# Mutating a minibinder against a PqqD family protein

The target is a bacterial PqqD family protein.

Target sequence: MAKENIYRKKDEIVARKIADETILVPIRGKLADMQRIFSLNPVADFIWTQLEKETPVEKILSLMIDEFDVEEKKAEEDLLELIDDFLTENLIEKVA

Starting binder: KILKYRFYKFMFVIDFKEILELLENGDVEEFRKQLKKFVKRIAARNGIEFKEEIVEAFVEAIPEVFKDIIEAYEKNGIDYEDVEFLRAFFRKEQ

Predicted starting complex, target first:
Amino acid sequence: MAKENIYRKKDEIVARKIADETILVPIRGKLADMQRIFSLNPVADFIWTQLEKETPVEKILSLMIDEFDVEEKKAEEDLLELIDDFLTENLIEKVA
Amino acid sequence: KILKYRFYKFMFVIDFKEILELLENGDVEEFRKQLKKFVKRIAARNGIEFKEEIVEAFVEAIPEVFKDIIEAYEKNGIDYEDVEFLRAFFRKEQ
Repeated sequence: MAKENIYRKKDEIVARKIADETILVPIRGKLADMQRIFSLNPVADFIWTQLEKETPVEKILSLMIDEFDVEEKKAEEDLLELIDDFLTENLIEKVA
Repeated sequence: KILKYRFYKFMFVIDFKEILELLENGDVEEFRKQLKKFVKRIAARNGIEFKEEIVEAFVEAIPEVFKDIIEAYEKNGIDYEDVEFLRAFFRKEQ
């Protein structure tokens, strides 16, 4: 997964903020067939917000380092892991 | 300014069917009590202990998420029975 890659949020996802967390709900398909609702912690929510603007992964990493008390290597590992999780759960797609 | 970094289980997954089962086992007040226990259990499973304030916020927010879902499903002509059950349980306004 290259850091210059750009991803964007998929359509049909409801987001509602609760305190420090954000709940994501894919609203595709029949209600009884929905499988998963996702709760994002503050760091994940920050990253999720950057994806609205089609921000390259490397820029998101830079923004994380500016925003949070974290070492760059740790932030990079966590960011790439989260992007992979978003892709696996079909919450984002690569911009092509 | 720098915010404290807490990065374990960036996101955790809540099984929607488990929430629906809580609705089937009680009235609105019992549902809220069970949802509170459920939120605490899921957080603990992910190594998180939420402040009571955050737990309460989750409990209050989930019904609003359901209202959003119901509204989206009605726009798309999705199964009336599922929508009617949820609307009756939460007294949904549209």

Every structure and binding outcome here is predicted, and none is measured.

## 1. Positions 2, 11 and 68

With asparagine in place of both Ile2 and Met11, and tryptophan in place of Asp68, predicted affinity is lower. The variant cannot be placed reliably on the target. In the baseline, which stands, Met11 lies against target Phe38, Leu40 and Phe86, while Asp68 pairs with target Arg16. Losing either interaction could be costly.

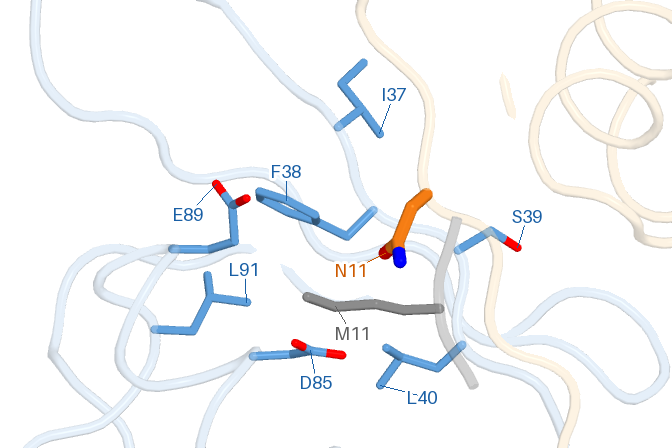
Asparagine (orange) in place of Met11 (gray), overlaid on the earlier pose near target Phe38 and Leu40 (blue). Dashes in these pictures mark polar contacts in a single prediction; only those that persist from model to model count as bonds in the text.

## 2. Positions 10, 12, 69 and 86

Leucine in place of Phe10, valine of Phe12, tyrosine of Ile69 and glutamate of Leu86 leave predicted affinity about level. Positions 10 and 12 keep their backbone hydrogen bonds to target Asn41 and Ser39. Tyr69 reaches target Leu31 as Glu86 leaves it, perhaps an even trade. None is retained.

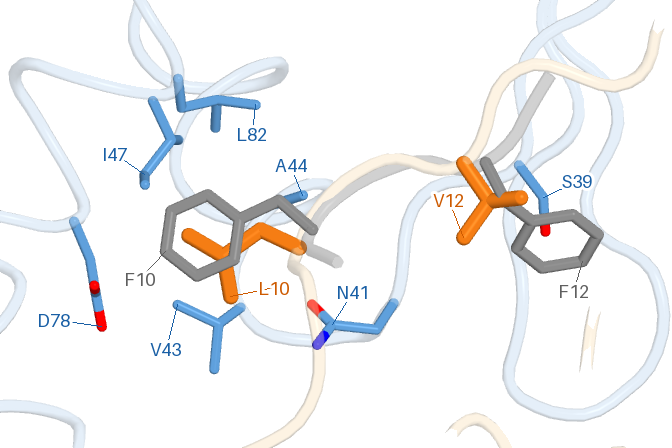
Leucine and valine in place of Phe10 and Phe12, with target Ser39, Asn41 and Val43.

## 3. Position 5

The calculation is indifferent to glutamine in place of Tyr5. Packing against target Val43 and Phe68 disappears, as does a hydrogen bond to target Asp78, but binder Leu3 takes up Val43 and may compensate. Tyr5 stays.

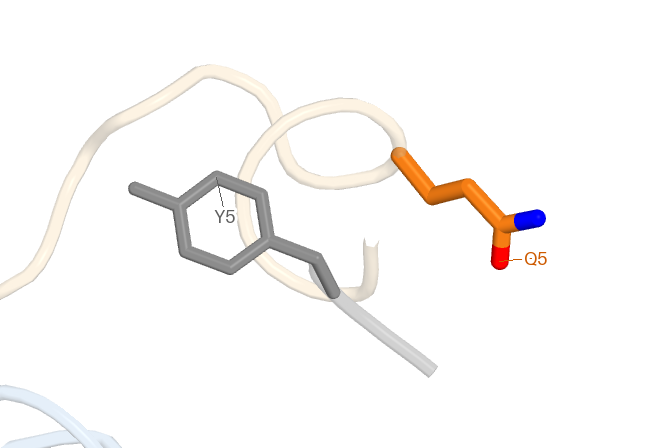
Glutamine in place of Tyr5, with the old binder overlaid on the new pose.

## 4. Positions 2, 26 and 65

Asparagine in place of Ile2, with leucine in place of both Gly26 and Val65, is predicted to boost binding. Asn2 meets target Asp69, Leu65 keeps valine's contact with target Arg16, and Leu26 makes no lasting contact. Binder Lys9 gains salt bridges to target Glu81 and Asp85. Credit cannot be divided, and all three enter the baseline.

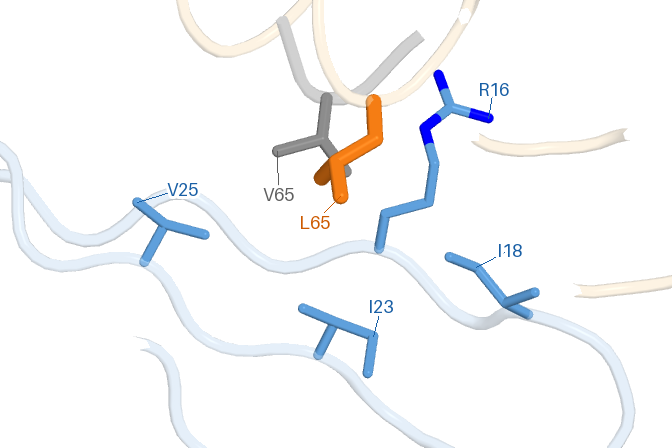
Leucine in place of Val65, near target Arg16, Ile18, Ile23 and Val25.

## 5. Positions 7, 8, 10 and 73

Predicted affinity hardly moves with tyrosine in place of both Phe7 and Phe10, glutamate of Tyr8 and alanine of Tyr73. Tyr7 adds a hydrogen bond to target Glu81, while Glu8 loses one to target Glu21. Ala73 gives up target Ile27 and Leu31, though binder Ile69 and Ile78 move onto Ile27. Gains may offset losses, and the baseline holds.

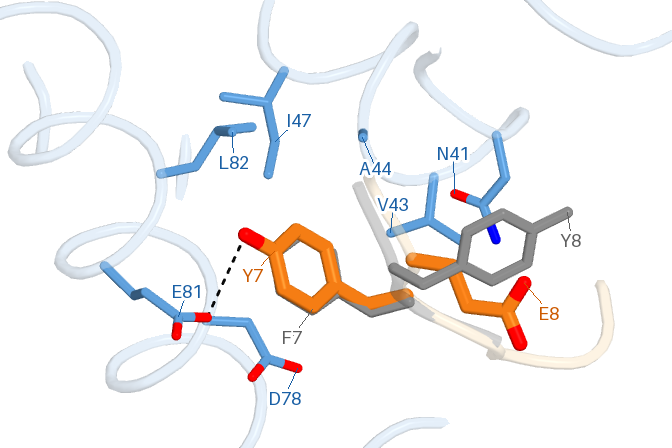
Tyrosine and glutamate in place of Phe7 and Tyr8, with target Asn41, Val43 and Glu81.

## 6. Positions 10 and 80

The calculation favors tyrosine in place of Phe10 together with aspartate in place of Tyr80. Position 10, modelled beside target Ser39 in the baseline, now pairs with the Asn41 backbone, rests on Val43 and hydrogen-bonds to Asp78, as a hydroxyl allows. Asp80 bonds to the backbone of target Leu31, where Tyr80 had no stable contact. Either could help, and both are kept.

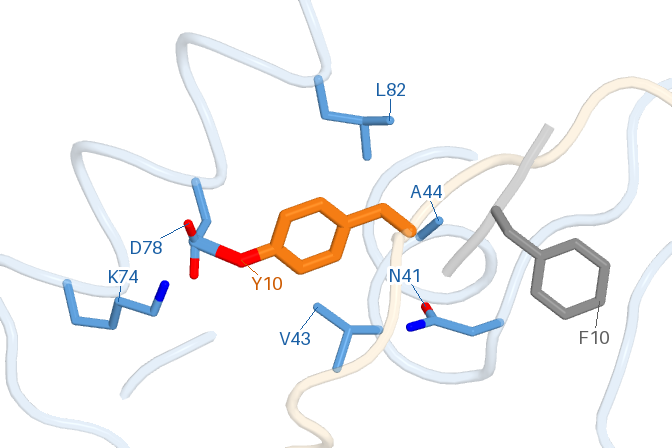
Tyrosine in place of Phe10, overlaid in the new pose near target Asn41, Val43 and Asp78.

## 7. Positions 5, 12 and 72

Serine in place of Tyr5, leucine of Phe12 and aspartate of Ala72 are predicted to diminish binding, and are dropped. Ser5 loses tyrosine's contacts, though glutamine did so harmlessly earlier. Leu12 preserves the backbone bond to target Ser39. Asp72 sets a charge against nonpolar target Ile27, a plausible but unisolated cause.

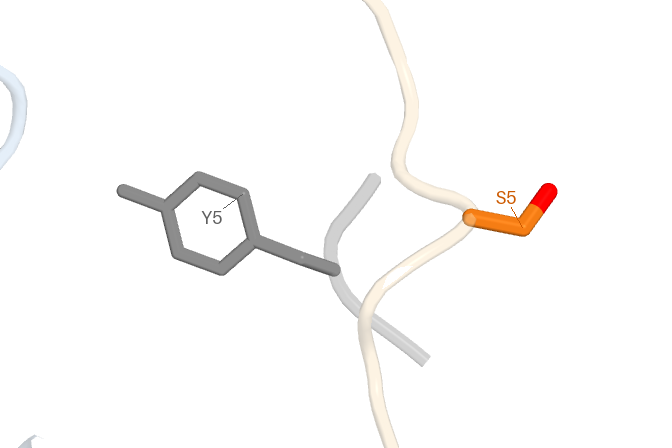
Serine in place of Tyr5, with the old binder overlaid on the new pose.

## 8. Position 73

With alanine in place of Tyr73 alone, predicted affinity is far lower. The tyrosine, on the third helix, covers target Ile27 and Leu31 and hydrogen-bonds to the backbone of Gly29 and Leu31. A methyl group only grazes Ile27. Variant 5 tolerated this mutation, perhaps because its different baseline and accompanying mutations let neighbors fill in. Tyr73 remains.

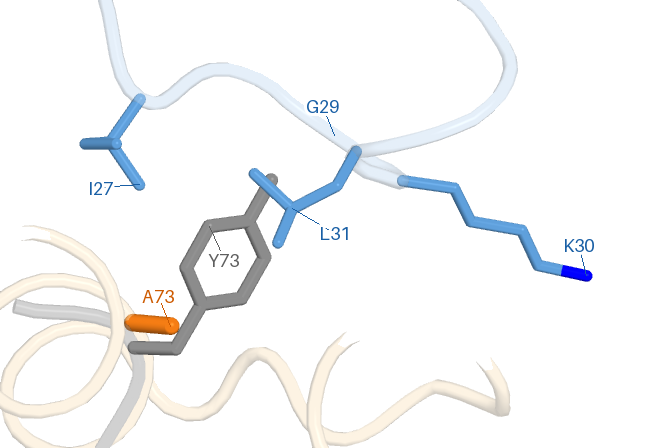
Alanine in place of Tyr73, facing target Ile27, Gly29 and Leu31.

## 9. Positions 73 and 86

Phenylalanine in place of Tyr73, combined with histidine in place of Leu86, is disfavored by the calculation. The ring still covers target Ile27 and Leu31, but without a hydroxyl it cannot bond to that loop's backbone. His86 also largely withdraws from Leu31. Either loss may matter, and neither mutation is kept.

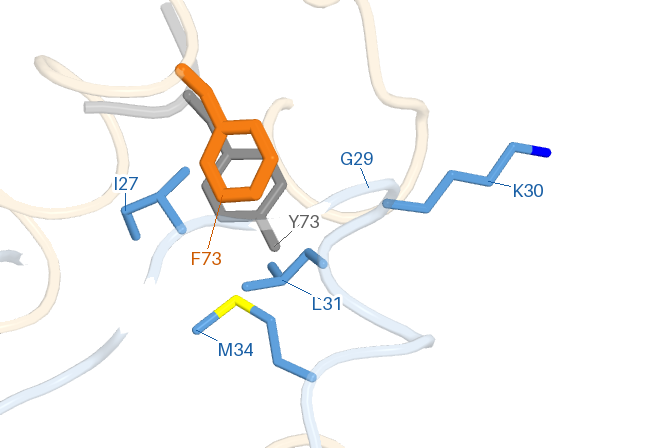
Phenylalanine in place of Tyr73, beside target Ile27, Lys30, Leu31 and Met34.

## 10. Position 8

Leucine in place of Tyr8 makes little difference to predicted binding. A hydrogen bond to target Glu21 and most contact with target Asn41 vanish, suggesting that this loop side chain contributes little. The baseline is unchanged.

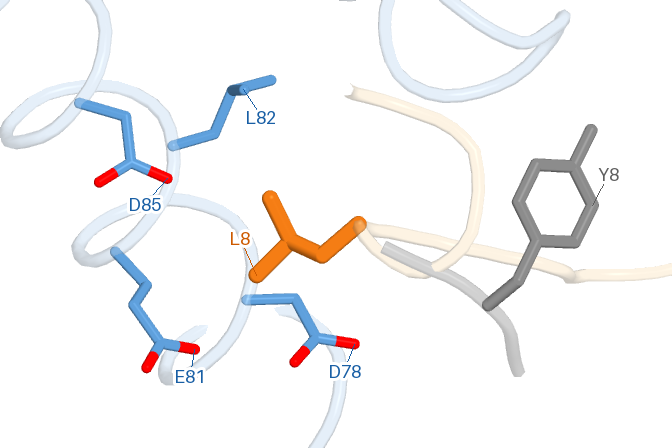
Leucine in place of Tyr8, overlaid in the new pose near target Asp78, Glu81, Leu82 and Asp85.

## 11. Position 6

Predicted affinity is higher with tyrosine in place of Arg6. The arginine has no persistent partner, whereas the tyrosine settles on target Pro42. Aromatic rings pack well against proline, which may explain the gain. Tyr6 joins the baseline.

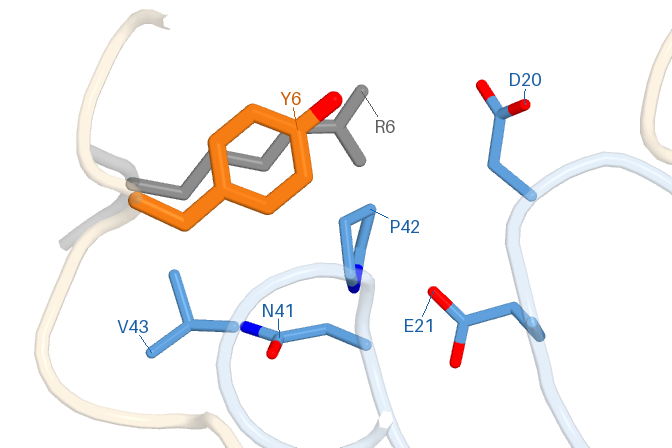
Tyrosine in place of Arg6, near target Asn41, Pro42 and Val43.

## 12. Positions 16 and 68

The calculation disfavors valine in place of Phe16 with glutamine in place of Asp68. Val16 still touches target Leu31 and Ile37, but offers less nonpolar surface. Gln68 reduces the salt bridge with target Arg16 to a hydrogen bond. Both changes could contribute, and both are discarded.

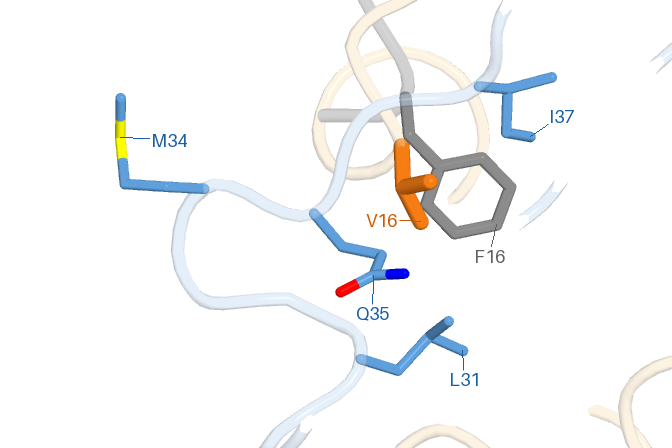
Valine in place of Phe16, among target Leu31, Met34, Gln35 and Ile37.

## 13. Positions 13 and 50

Isoleucine in place of Val13 and lysine in place of Phe50 give lower predicted affinity. Ile13, on the binder's strand, meets target Arg36 and Phe38 just as valine does. Lys50 loses the ring's contact with target Glu21 and finds no replacement, which may be the cost. The baseline stands.

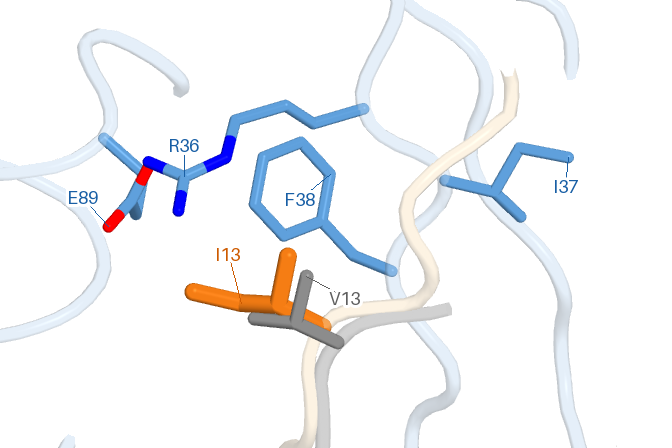
Isoleucine in place of Val13, beside target Arg36 and Phe38.

## 14. Positions 61, 68 and 72

Binding is predicted to diminish with valine in place of Ala61, threonine of Asp68 and methionine of Ala72. Val61 still meets target Ile18 and Met72 adds contact with target Val14, but Thr68 forfeits the salt bridge to target Arg16. The lost charge pair or crowding along the helix may be responsible. None carries forward.

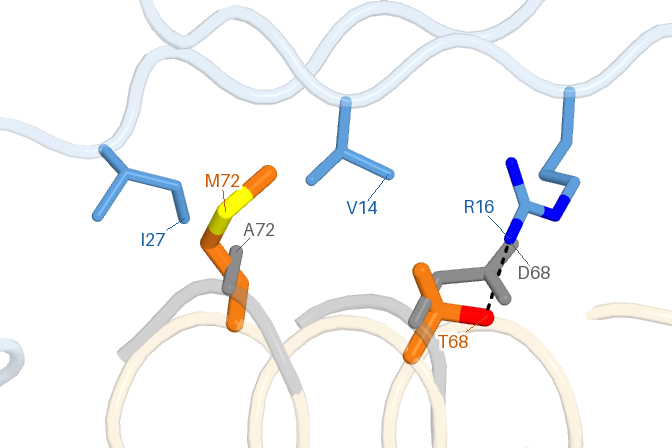
Threonine and methionine in place of Asp68 and Ala72, with target Val14, Arg16 and Ile27.

## 15. Position 82

Asparagine in place of Asp82 leaves predicted affinity essentially unchanged. These similarly shaped residues both lean on target Leu31 from the fourth helix, so charge seems unimportant here. Asp82 stays.

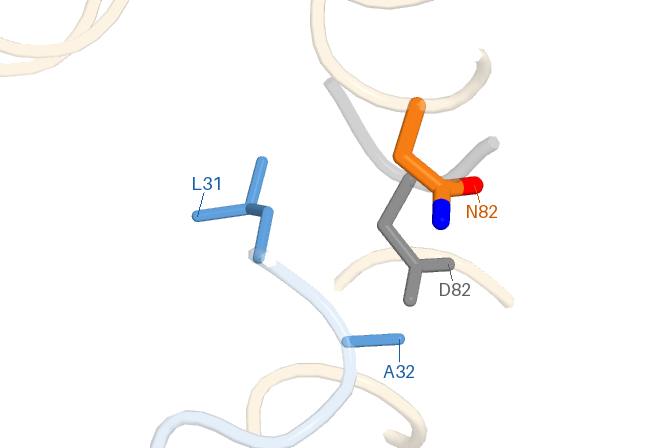
Asparagine in place of Asp82, next to target Leu31 and Ala32.

## 16. Position 61

Glycine in place of Ala61 is predicted to boost binding and enters the baseline. Contact with target Ile18 becomes faint, while binder Asn2 and Phe7 gain distant contacts. Removing the methyl may let the helix settle differently, but the local contacts do not explain the gain.

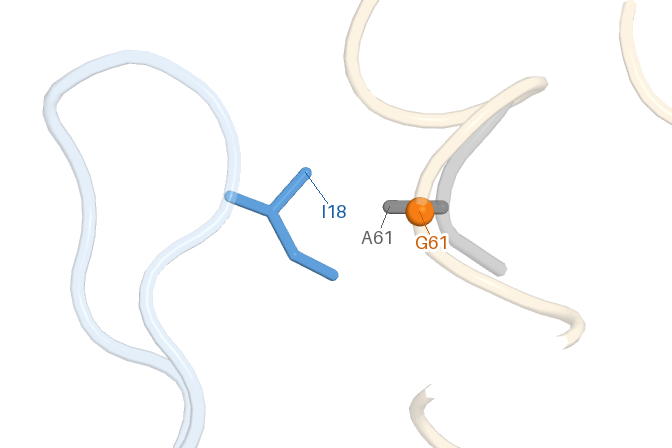
Glycine in place of Ala61, opposite target Ile18.

## 17. Positions 1, 7, 17 and 50

The calculation favors asparagine in place of Lys1, arginine of both Phe7 and Lys17, and lysine of Phe50. Asn1 only brushes the target. Arg7 abandons the patch around target Val43 and Asp78, which binder Tyr10 reoccupies after shifting between models. Arg17 lies against target Ala32 and Gln35. Unlike in variant 13, Phe50 has no contact to lose, and Lys50 forms salt bridges with target Asp20 and Glu21. All four are adopted, their separate effects unknown.

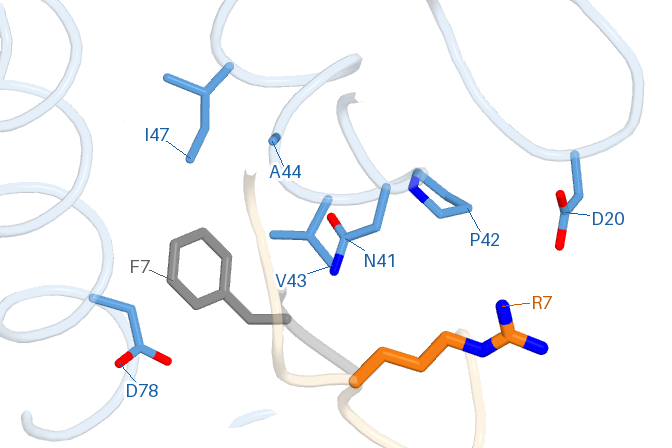
Arginine in place of Phe7, with target Asn41, Val43 and Asp78.

## 18. Position 49

With lysine in place of Glu49, predicted affinity is about the same. Neither loop residue engages the target consistently, so the reversed charge apparently has nothing to act on. Glu49 is retained.

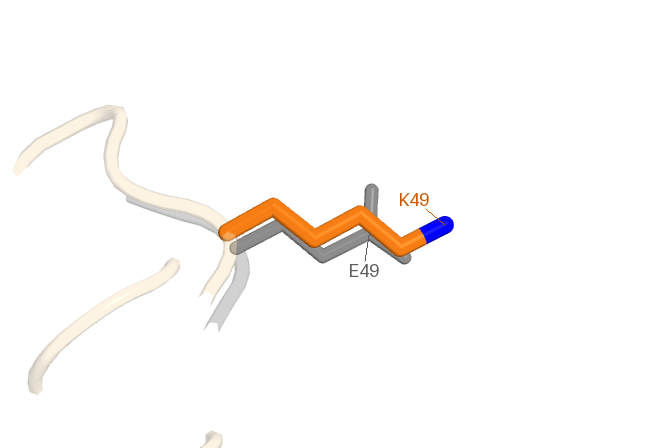
Lysine in place of Glu49, with no target residue nearby.

## What the target wants

Variant 17 is the best design, with a confidently modelled interface and far higher predicted affinity than the start.

Final binder: NNLKYYRYKYMFVIDFREILELLENLDVEEFRKQLKKFVKRIAARNGIEKKEEIVEAFVEGIPELFKDIIEAYEKNGIDDEDVEFLRAFFRKEQ

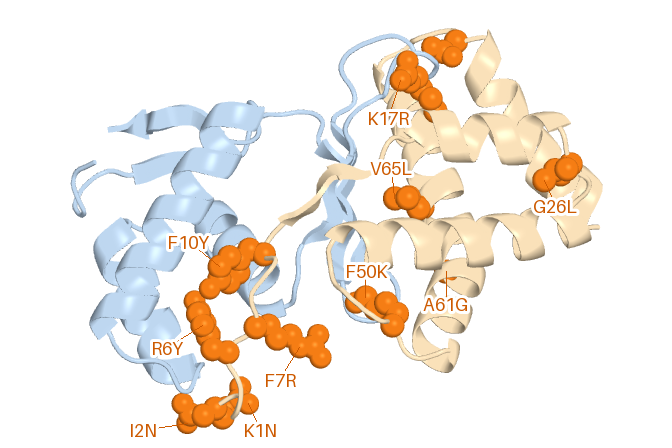
The final complex, with the target pale blue, the binder pale orange and mutated side chains as orange spheres.

The predictions favor a binder whose residues 10, 12 and 14 pair through the backbone with target Asn41, Ser39 and Ile37. Alongside, nonpolar Met11 covers target Phe38, Leu40 and Phe86, and Tyr10 combines packing on target Val43 with a hydrogen bond to Asp78.

The clearest side-chain preference is for Tyr73, whose ring and hydroxyl both engage the target's loop at Ile27 to Leu31. Binder Phe16, Asp80 and Leu86 also surround Leu31. Single mutations support tyrosine at binder position 6 and glycine at 61. Evidence from combined mutations points to Asp68 opposite target Arg16, and to Lys50 when it can reach target Asp20 and Glu21.

Above all, the predictions argue against truncating Tyr73. More tentatively, they argue against neutralizing Asp68, making Met11 polar, shrinking Phe16, or placing charge or bulk at binder position 72.